# Side-chain swaps in a minibinder against a bacterial endonuclease domain

## Starting design

The starting design was a 94-residue minibinder that laid its first two helices against a largely helical face of a bacterial endonuclease domain-containing protein. All structures and binding effects described here were computed, not measured.

Target sequence: MADEFARRLRRDQTDAELLLWLHLRDRRLEGHKFRRQRPIGPYVADFVCIEAGLILELDGSQHIQNTGRDAQRDACLISLGYRVLRFRDNDVLMNLDGVKEAIAAALRAAIEPSPA

Starting binder sequence: MSEAERLRRTLRGWRRFARSDPRAARAYGRLLVRVAEDAEDEEILRVVGEFALKILEDIRGDPRLRRIYRRNLRKLRRVLRRRGAEELLERARR

Predicted structure:
């Protein structure tokens, strides 16, 4: 009984990852190559576009309990040259267009730096 | 833009892949059930009904999808009946 809620959360995480991957694979988002479940340093990135230095991480409700570990992970990934974007599973499932626009904006910022 | 319109756009995006990827179809069916269970207003339930009818259209175009959607459609009808919305599904088909 108590683990029915936990099963739903795990299923939501799996579904959100699948949905986002279906929209990222094969250069579907503005021609950028994303990889899934890629080792970067000591961590495994949910999604990464290496050419843009952009990592995407999907957060479930359990992620909130590990905020300190996330800050350490992010600092490590930043030191390796990556920007990290985090999305809640619910945002992916319920507001995909908003998630895609945020990713696209981050990709454009990485490729089109401020004029020097 | 309203919550209902954001949901319509997201469901359109899912439906595109659900027609050819069984894992996407199962996830899409689960999402409709989840939305119907959690909905706070009738407008959201109407969006669920609208896209459930689109699943039925997709099954007519590809009968292999019937087995893939069977559990989620059965559950969805039960949820909509509990919420007083099963008739909306039937009316939208007209």
């Amino acid at each position: 009984m108590a683990d029915e809620f936990a099963r739903r959360l795990r299923r939501d995480q799996t579904d959100a990852e699948l949905l986002l991957w279906l929209h990222l694979r094969d250069r579907r988002l503005e021609g950028h190559k994303f990889r899934r479940q890629r080792p970067i340093g000591p961590y495994v990135a949910d999604f990464v576009c290496i050419e843009a230095g952009l990592i995407l991480e999907l957060d479930g409700s359990q992620h909130i309990q590990n905020t300190g570990r996330d800050a350490q992970r992010d600092a490590c990934l930043i030191s390796l040259g990556y920007r990290v974007l985090r999305f809640r599973d619910n945002d992916v499932l319920m507001n995909l267009d908003g998630v895609k626009e945020a990713i696209a904006a981050a990709l454009r910022a990485a490729i089109e730096p401020s004029p020097a | 833009m309203s919550e209902a319109e954001r949901l319509r756009r997201t469901l359109r995006g899912w439906r595109r892949f659900a027609r050819s990827d069984p894992r996407a179809a199962r996830a899409y069916g689960r999402l409709l059930v989840r939305v119907a269970e959690d909905a706070e207003d009738e407008e959201i339930l109407r969006v669920v009904g609208e896209f459930a009818l689109k699943i039925l259209e997709d099954i007519r175009g590809d009968p292999r999808l019937r087995r893939i959607y069977r559990r989620n459609l059965r559950k969805l009808r039960r949820v909509l009946r509990r919420r007083g919305a099963e008739e909306l599904l039937e009316r939208a088909r007209r």

On binder helix 1, Leu7 and Thr10 rested on target Met94, Trp14 on Asp15 and Leu19, and Phe17 on Leu22 and His23. On helix 2, Leu31 and Val35 met target Leu93 and Met94, while Arg30, Arg34 and Asp38 formed salt bridges with target Asp15, Asp12 and Arg8, respectively. Each variant carried one swap in the binder and was compared with the current lead, initially this design.

## Thr10→Val

Against the starting design, Thr10→Val was predicted to give a much poorer binder. Thr10, on helix 1, had touched target Met94 and Leu96 and hydrogen-bonded to their backbone, whereas the variant could not be placed reliably. Valine resembles threonine in shape but lacks its hydroxyl, suggesting that this group mattered.

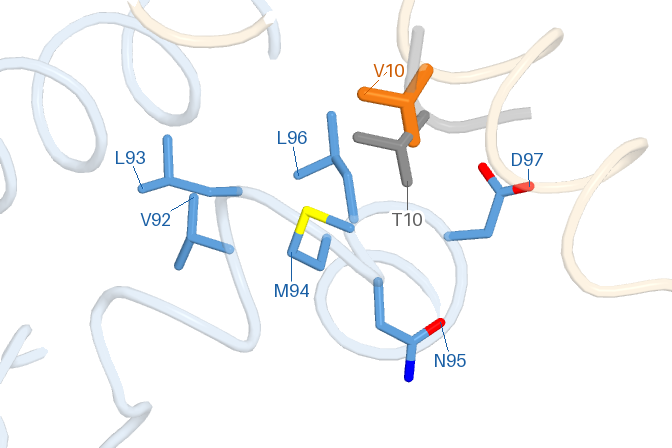
Thr10→Val near target Met94 and Leu96, with the old side chain gray, the new one orange and target residues blue. Throughout, dashed lines are the polar contacts of just the one model drawn; the description keeps to bonds found in a majority of the models.

## Phe17→Asp

The Phe17→Asp variant gained predicted affinity and became the current lead. On helix 1, phenylalanine had leaned on target Leu22 and His23; aspartate kept the His23 contact and added a hydrogen bond to it. Binder Trp14 also reached target Leu96 and bonded to the Leu93 backbone, and Ala27 met Leu19, although Thr10 lost its packing against Leu96. A polar partner for histidine and better seating nearby may both have contributed.

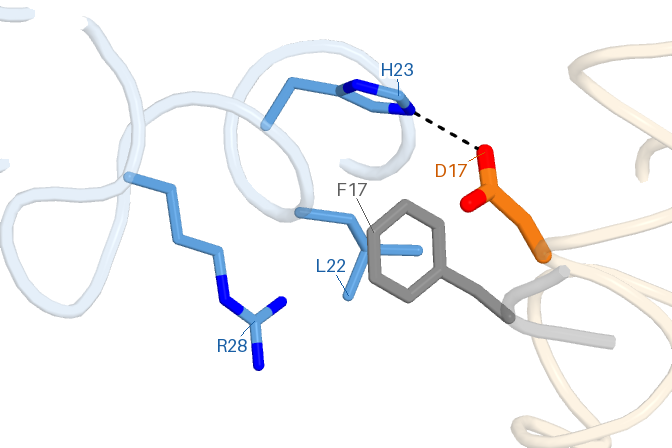
Phe17→Asp beside target Leu22, His23 and Arg28.

## Trp14→Tyr

Introducing Trp14→Tyr raised the computed affinity, and this swap was carried forward alongside Asp17. Tryptophan had lain against target Leu19, Val92 and Leu96, bonding to the Leu93 backbone. Tyrosine lay against Leu19, Leu93 and Leu96 and bonded to the Val92 backbone instead. Binder Thr10 regained its packing on Leu96 but lost its bond to Met94, and Asp17 eased away from His23. The smaller, hydroxyl-tipped ring probably fitted this leucine-lined pocket better.

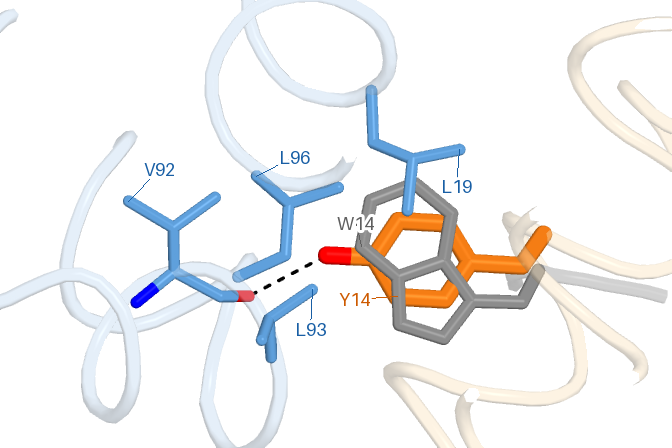
Trp14→Tyr among target Leu19, Val92, Leu93 and Leu96.

## Tyr14→Glu

Given Tyr14→Glu, the variant was expected to fall far short of the current lead. No dependable binding arrangement emerged. Glutamate removed the ring that had nestled among the target's leucines, and burying a charge there would presumably be costly.

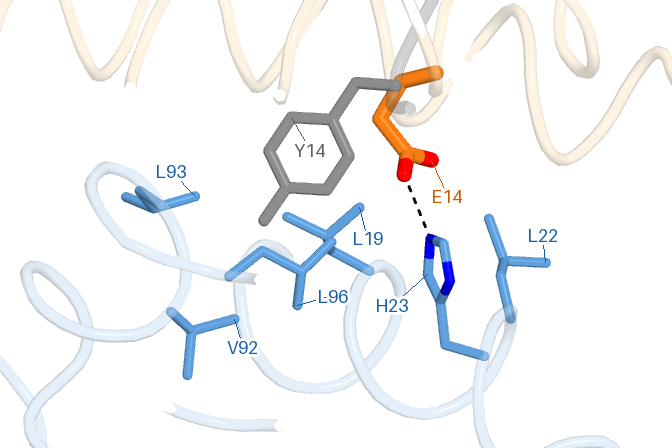
Tyr14→Glu near target Leu19, Val92, Leu93 and Leu96.

## Arg23→Tyr

Next to the current lead, the Arg23→Tyr variant was predicted to bind worse. Arg23, on helix 2, had rested against target Leu18, which tyrosine only grazed. Arginine's long, flexible stem may have followed the leucine surface more easily than a rigid ring.

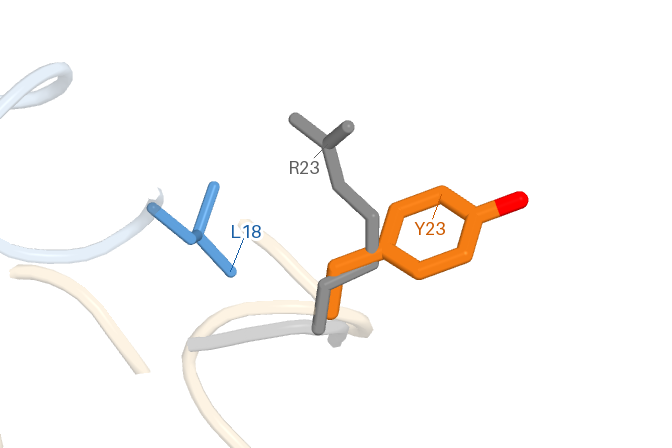
Arg23→Tyr beside target Leu18.

## Ala24→Leu

With Ala24→Leu present, the binder's modelled hold loosened sharply. Alanine, on helix 2, had only brushed target Leu18, Leu19 and Leu22. Leucine pressed against Leu18 and Leu22, and binder Glu37 gained a salt bridge with target Arg8. However, binder Thr10 lost its packing on Leu96 and Ala27 on Leu19, suggesting that the added bulk displaced the binder.

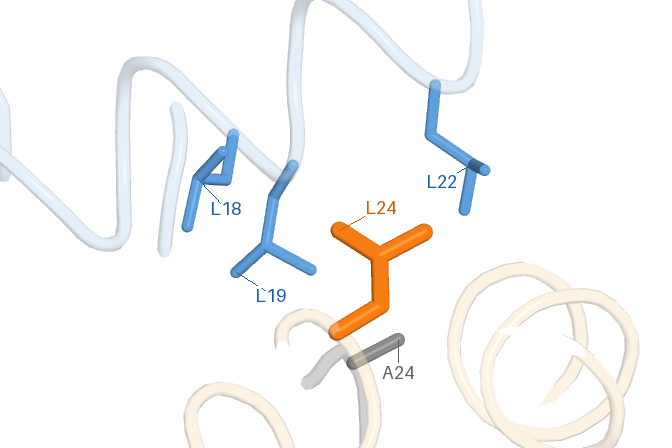
Ala24→Leu facing target Leu18, Leu19 and Leu22.

## Leu31→Val

Leu31→Val was predicted to leave binding about unchanged and was not retained. Both side chains reached from helix 2 to target Leu93. Binder Leu7 lost target Met94, while Arg34 picked it up and Tyr14 added a bond to the Leu93 backbone. The shorter hydrophobic group apparently sufficed.

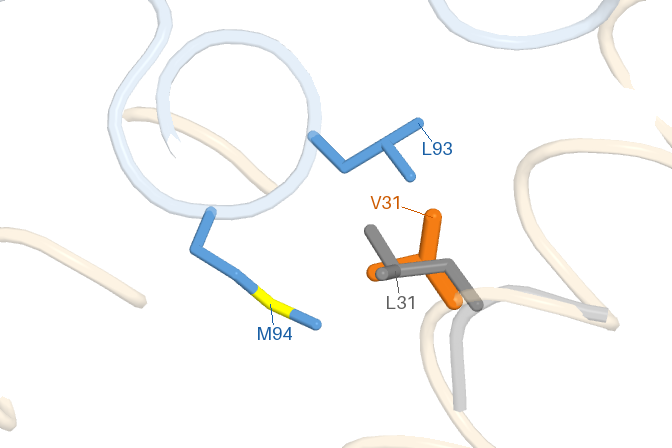
Leu31→Val beside target Leu93 and Met94.

## Arg30→Trp

The Arg30→Trp variant lost much of its predicted affinity and had no well-defined position on the target. Arg30, on helix 2, had paired with target Asp15 while lying against the like-charged Arg11. Tryptophan would relieve that repulsion but could not supply the salt bridge, which may have mattered more.

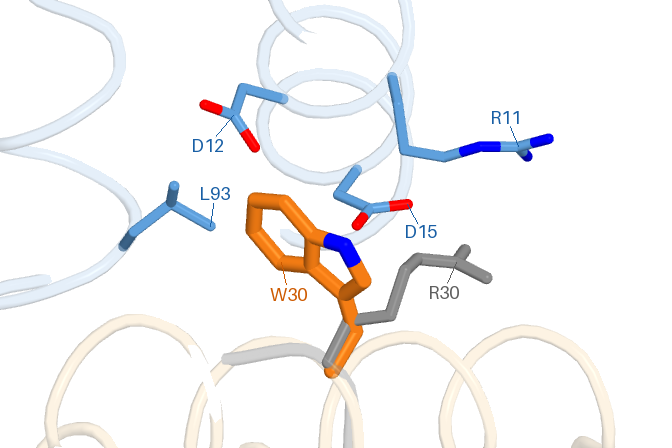
Arg30→Trp laid onto the earlier design's pose, near target Arg11, Asp12, Asp15 and Leu93.

## Asp21→Gly

Introducing Asp21→Gly lowered the computed affinity. Aspartate, in the loop between helices 1 and 2, had made only glancing contact with target Leu22, and glycine made no consistent contact. Binder Asp17 and Arg34 gained packing on target His23 and Leu93, so the contacts did not explain the decline. A more flexible loop was one possible cause.

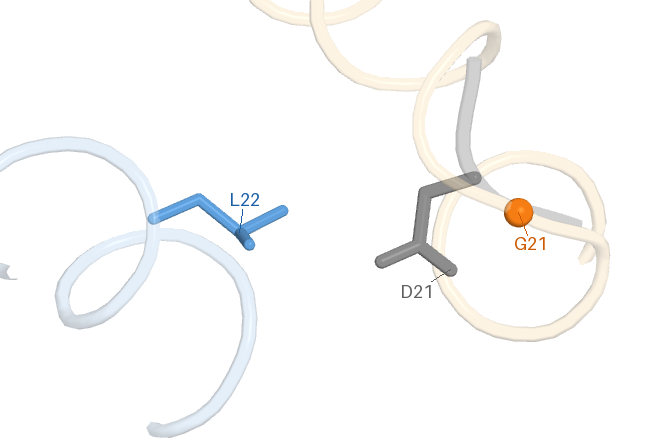
Asp21→Gly near target Leu22.

## Tyr14→Ser

With Tyr14→Ser, the variant was expected to trail the current lead by a wide margin. Serine scarcely reached target Leu19 and Leu96 and did not reproduce tyrosine's bond to the Val92 backbone. Binder Ala27 also lost Leu19, although Glu37 paired with target Arg8. A hydroxyl without the ring probably left the pocket largely empty.

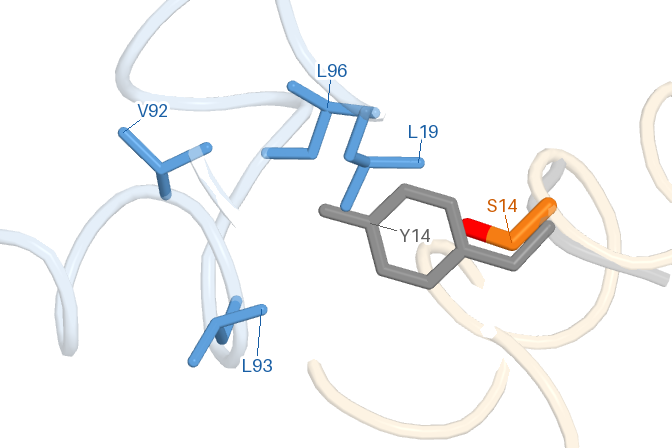
Tyr14→Ser among target Leu19, Val92, Leu93 and Leu96.

## Ala27→Tyr

The Ala27→Tyr variant bound far worse than the current lead in the prediction. Alanine, on helix 2, had sat snugly against target Asp15 and Leu19. Tyrosine yielded no trustworthy complex, probably because the helices approached too closely to admit a ring.

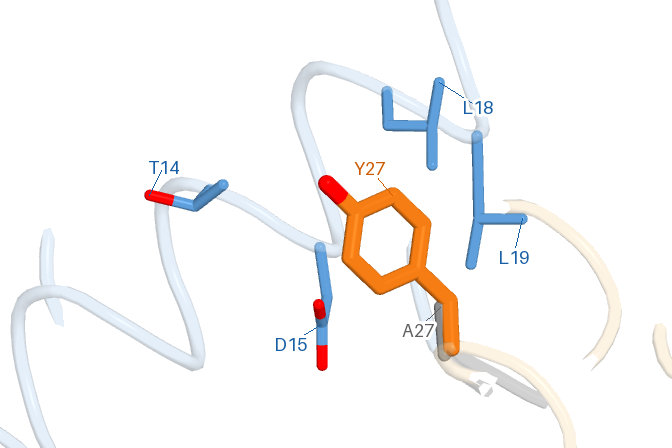
Ala27→Tyr laid onto the earlier design's pose, near target Thr14, Asp15, Leu18 and Leu19.

## Ala27→Phe

With Ala27→Phe, the predicted hold on the target weakened greatly, and the binder's placement was again uncertain. Phenylalanine lacks tyrosine's hydroxyl, so the shared bulk was the likelier obstacle beside target Asp15 and Leu19.

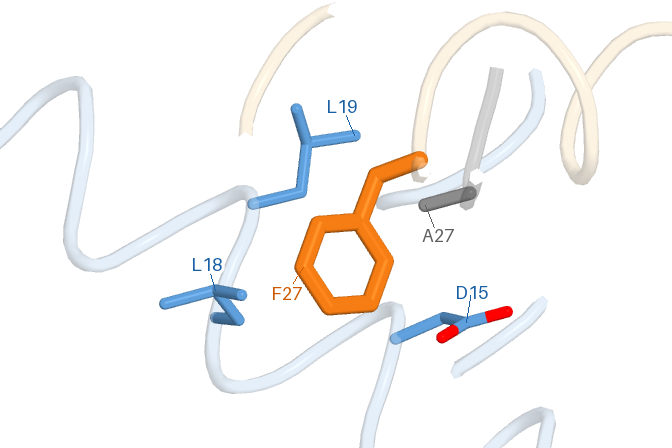
Ala27→Phe facing target Asp15, Leu18 and Leu19.

## Arg30→Phe

Against the current lead, Arg30→Phe was predicted to give a much poorer binder, with no reliable docking. Although smaller than tryptophan, phenylalanine likewise offered no charge to complement target Asp15.

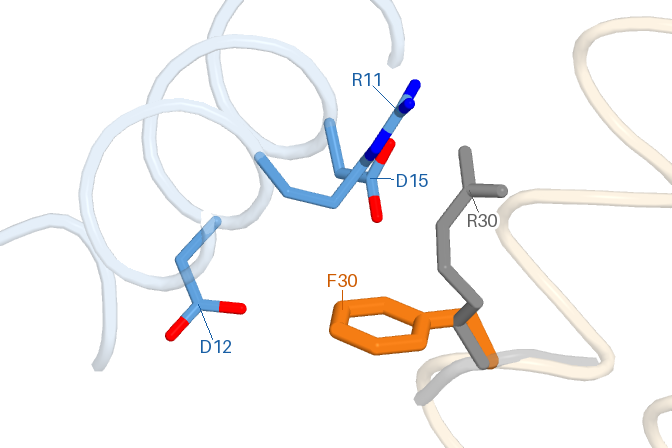
Arg30→Phe laid onto the earlier design's pose, near target Arg11, Asp12 and Asp15.

## Arg30→Tyr

The Arg30→Tyr variant also suffered a large loss of computed affinity and found no convincing position. A hydroxyl apparently could not replace arginine's pairing with target Asp15. Because only aromatic replacements were tested here, lost charge could not be separated from poor ring fit.

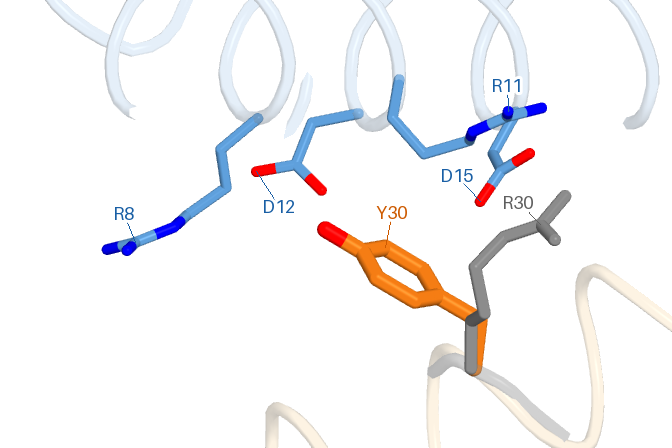
Arg30→Tyr laid onto the earlier design's pose, near target Arg8, Arg11, Asp12 and Asp15.

## Arg9→Asn

Introducing Arg9→Asn kept the predicted affinity about level, and the current lead stood. On helix 1, both arginine and asparagine only skimmed target Asp97, suggesting that this peripheral position contributed little in that design.

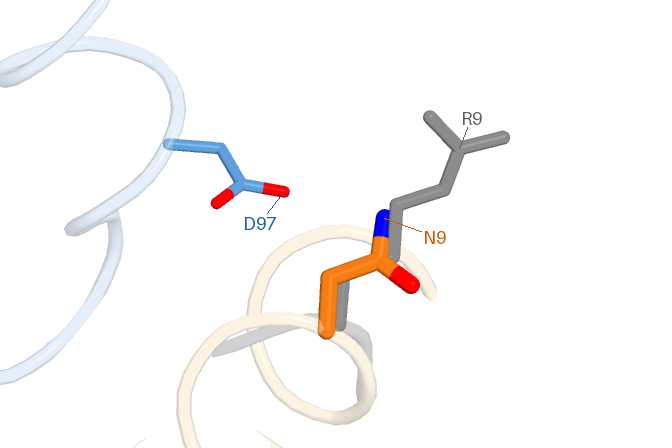
Arg9→Asn near target Asp97.

## Arg34→Asn

Given Arg34→Asn, the variant was expected to fall well below the current lead. Arg34, on helix 2, had hydrogen-bonded to target Asn90, and the variant could not be positioned with confidence. Asparagine can form hydrogen bonds but was probably too short, and it offered no positive charge to nearby target Asp12.

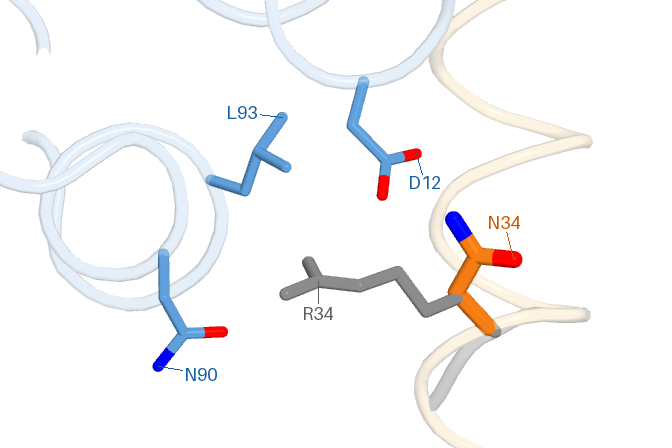
Arg34→Asn laid onto the earlier design's pose, near target Asp12, Asn90 and Leu93.

## Thr10→Leu

Next to the current lead, the Thr10→Leu variant was predicted to bind far worse. Leucine still touched target Leu96 but lost threonine's bond to its backbone, and both this position and binder Leu7 lost contact with Met94. As with valine, a purely hydrophobic side chain seemed a poor match for the target's exposed backbone.

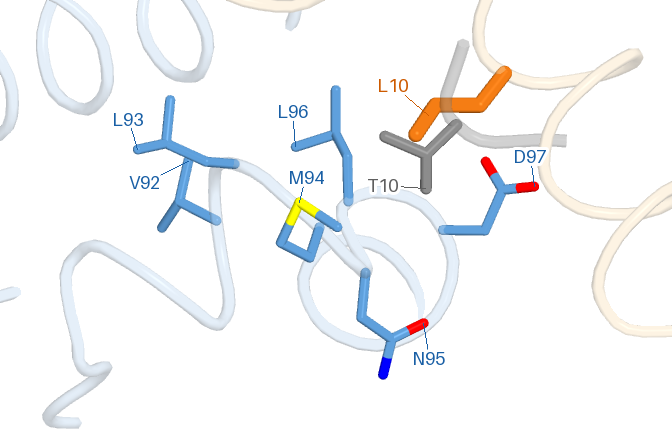
Thr10→Leu beside target Met94, Asn95 and Leu96.

## Gly13→Ser

With Gly13→Ser present, the modelled hold tightened, and the variant became the current lead. Glycine, on helix 1, had brushed target His23, and serine lightly touched both His23 and Leu96. Binder Thr10 recovered its bond to the Met94 backbone and Asp17 its packing on His23, although Arg23 came near the like-charged target Arg36. The benefit was probably indirect, perhaps because replacing a flexible glycine steadied the helix.

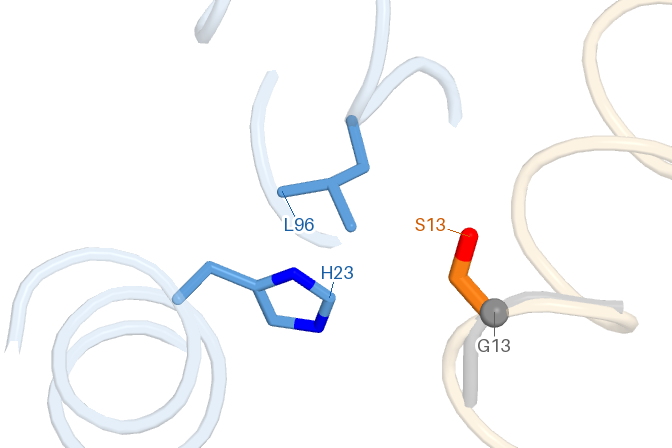
Gly13→Ser near target His23 and Leu96.

## Tyr14→Trp

Against the new lead, Tyr14→Trp was predicted to give a poorer binder. Tryptophan kept target Leu19 and Leu96 and added packing on His23 and Val92, but gave up packing on Leu93 and moved the backbone bond from Val92 to Leu93. Binder Arg23 also drew away from target Arg36. The pocket thus favored tyrosine with either glycine or serine at binder position 13, plausibly through better fit.

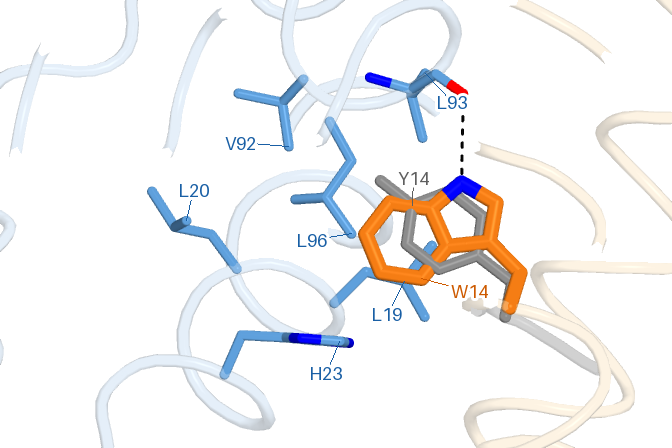
Tyr14→Trp among target Leu19, His23, Val92, Leu93 and Leu96.

## Final design

The best design carried Gly13→Ser + Trp14→Tyr + Phe17→Asp, all on helix 1. It was predicted to bind far better than the starting design, with a confidently modelled interface.

Final binder sequence: MSEAERLRRTLRSYRRDARSDPRAARAYGRLLVRVAEDAEDEEILRVVGEFALKILEDIRGDPRLRRIYRRNLRKLRRVLRRRGAEELLERARR

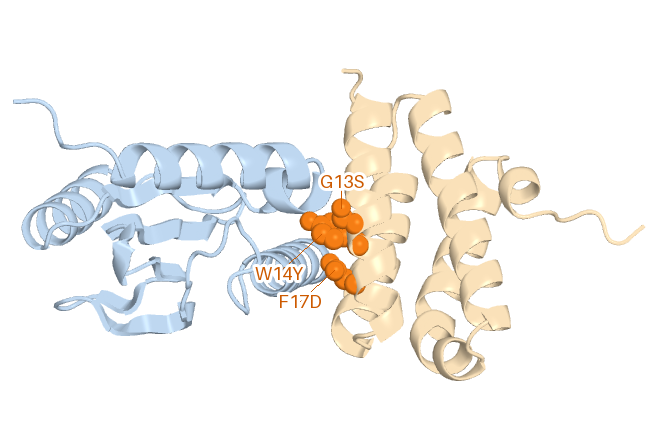
The whole final complex, with the target pale blue, the binder pale orange and side chains that differ from the start as orange spheres.

## What the target wants from a binder

On helix 1, the predictions favored an aromatic ring at binder position 14, preferably tyrosine, to fill the pocket of target Leu19, Leu93 and Leu96 and bond to the Val92 backbone. They favored threonine at 10 for the backbone of target Met94 and Leu96, aspartate at 17 for His23, and serine over glycine at 13.

On helix 2, they favored arginine at binder positions 30 and 34, facing target Asp15, Asp12 and Asn90, and small alanines at 24 and 27. Leucine or valine served at 31, and Arg9 on helix 1 tolerated asparagine. Binder Leu7 and Val35 on target Met94, and Asp38 paired with Arg8, also formed part of the interface but were not varied.

The predictions argued against bulk at binder positions 24 and 27, aromatic rings at 23 and 30, purely hydrophobic residues at 10, small or acidic residues at 14, a short neutral residue at 34, and glycine at 21.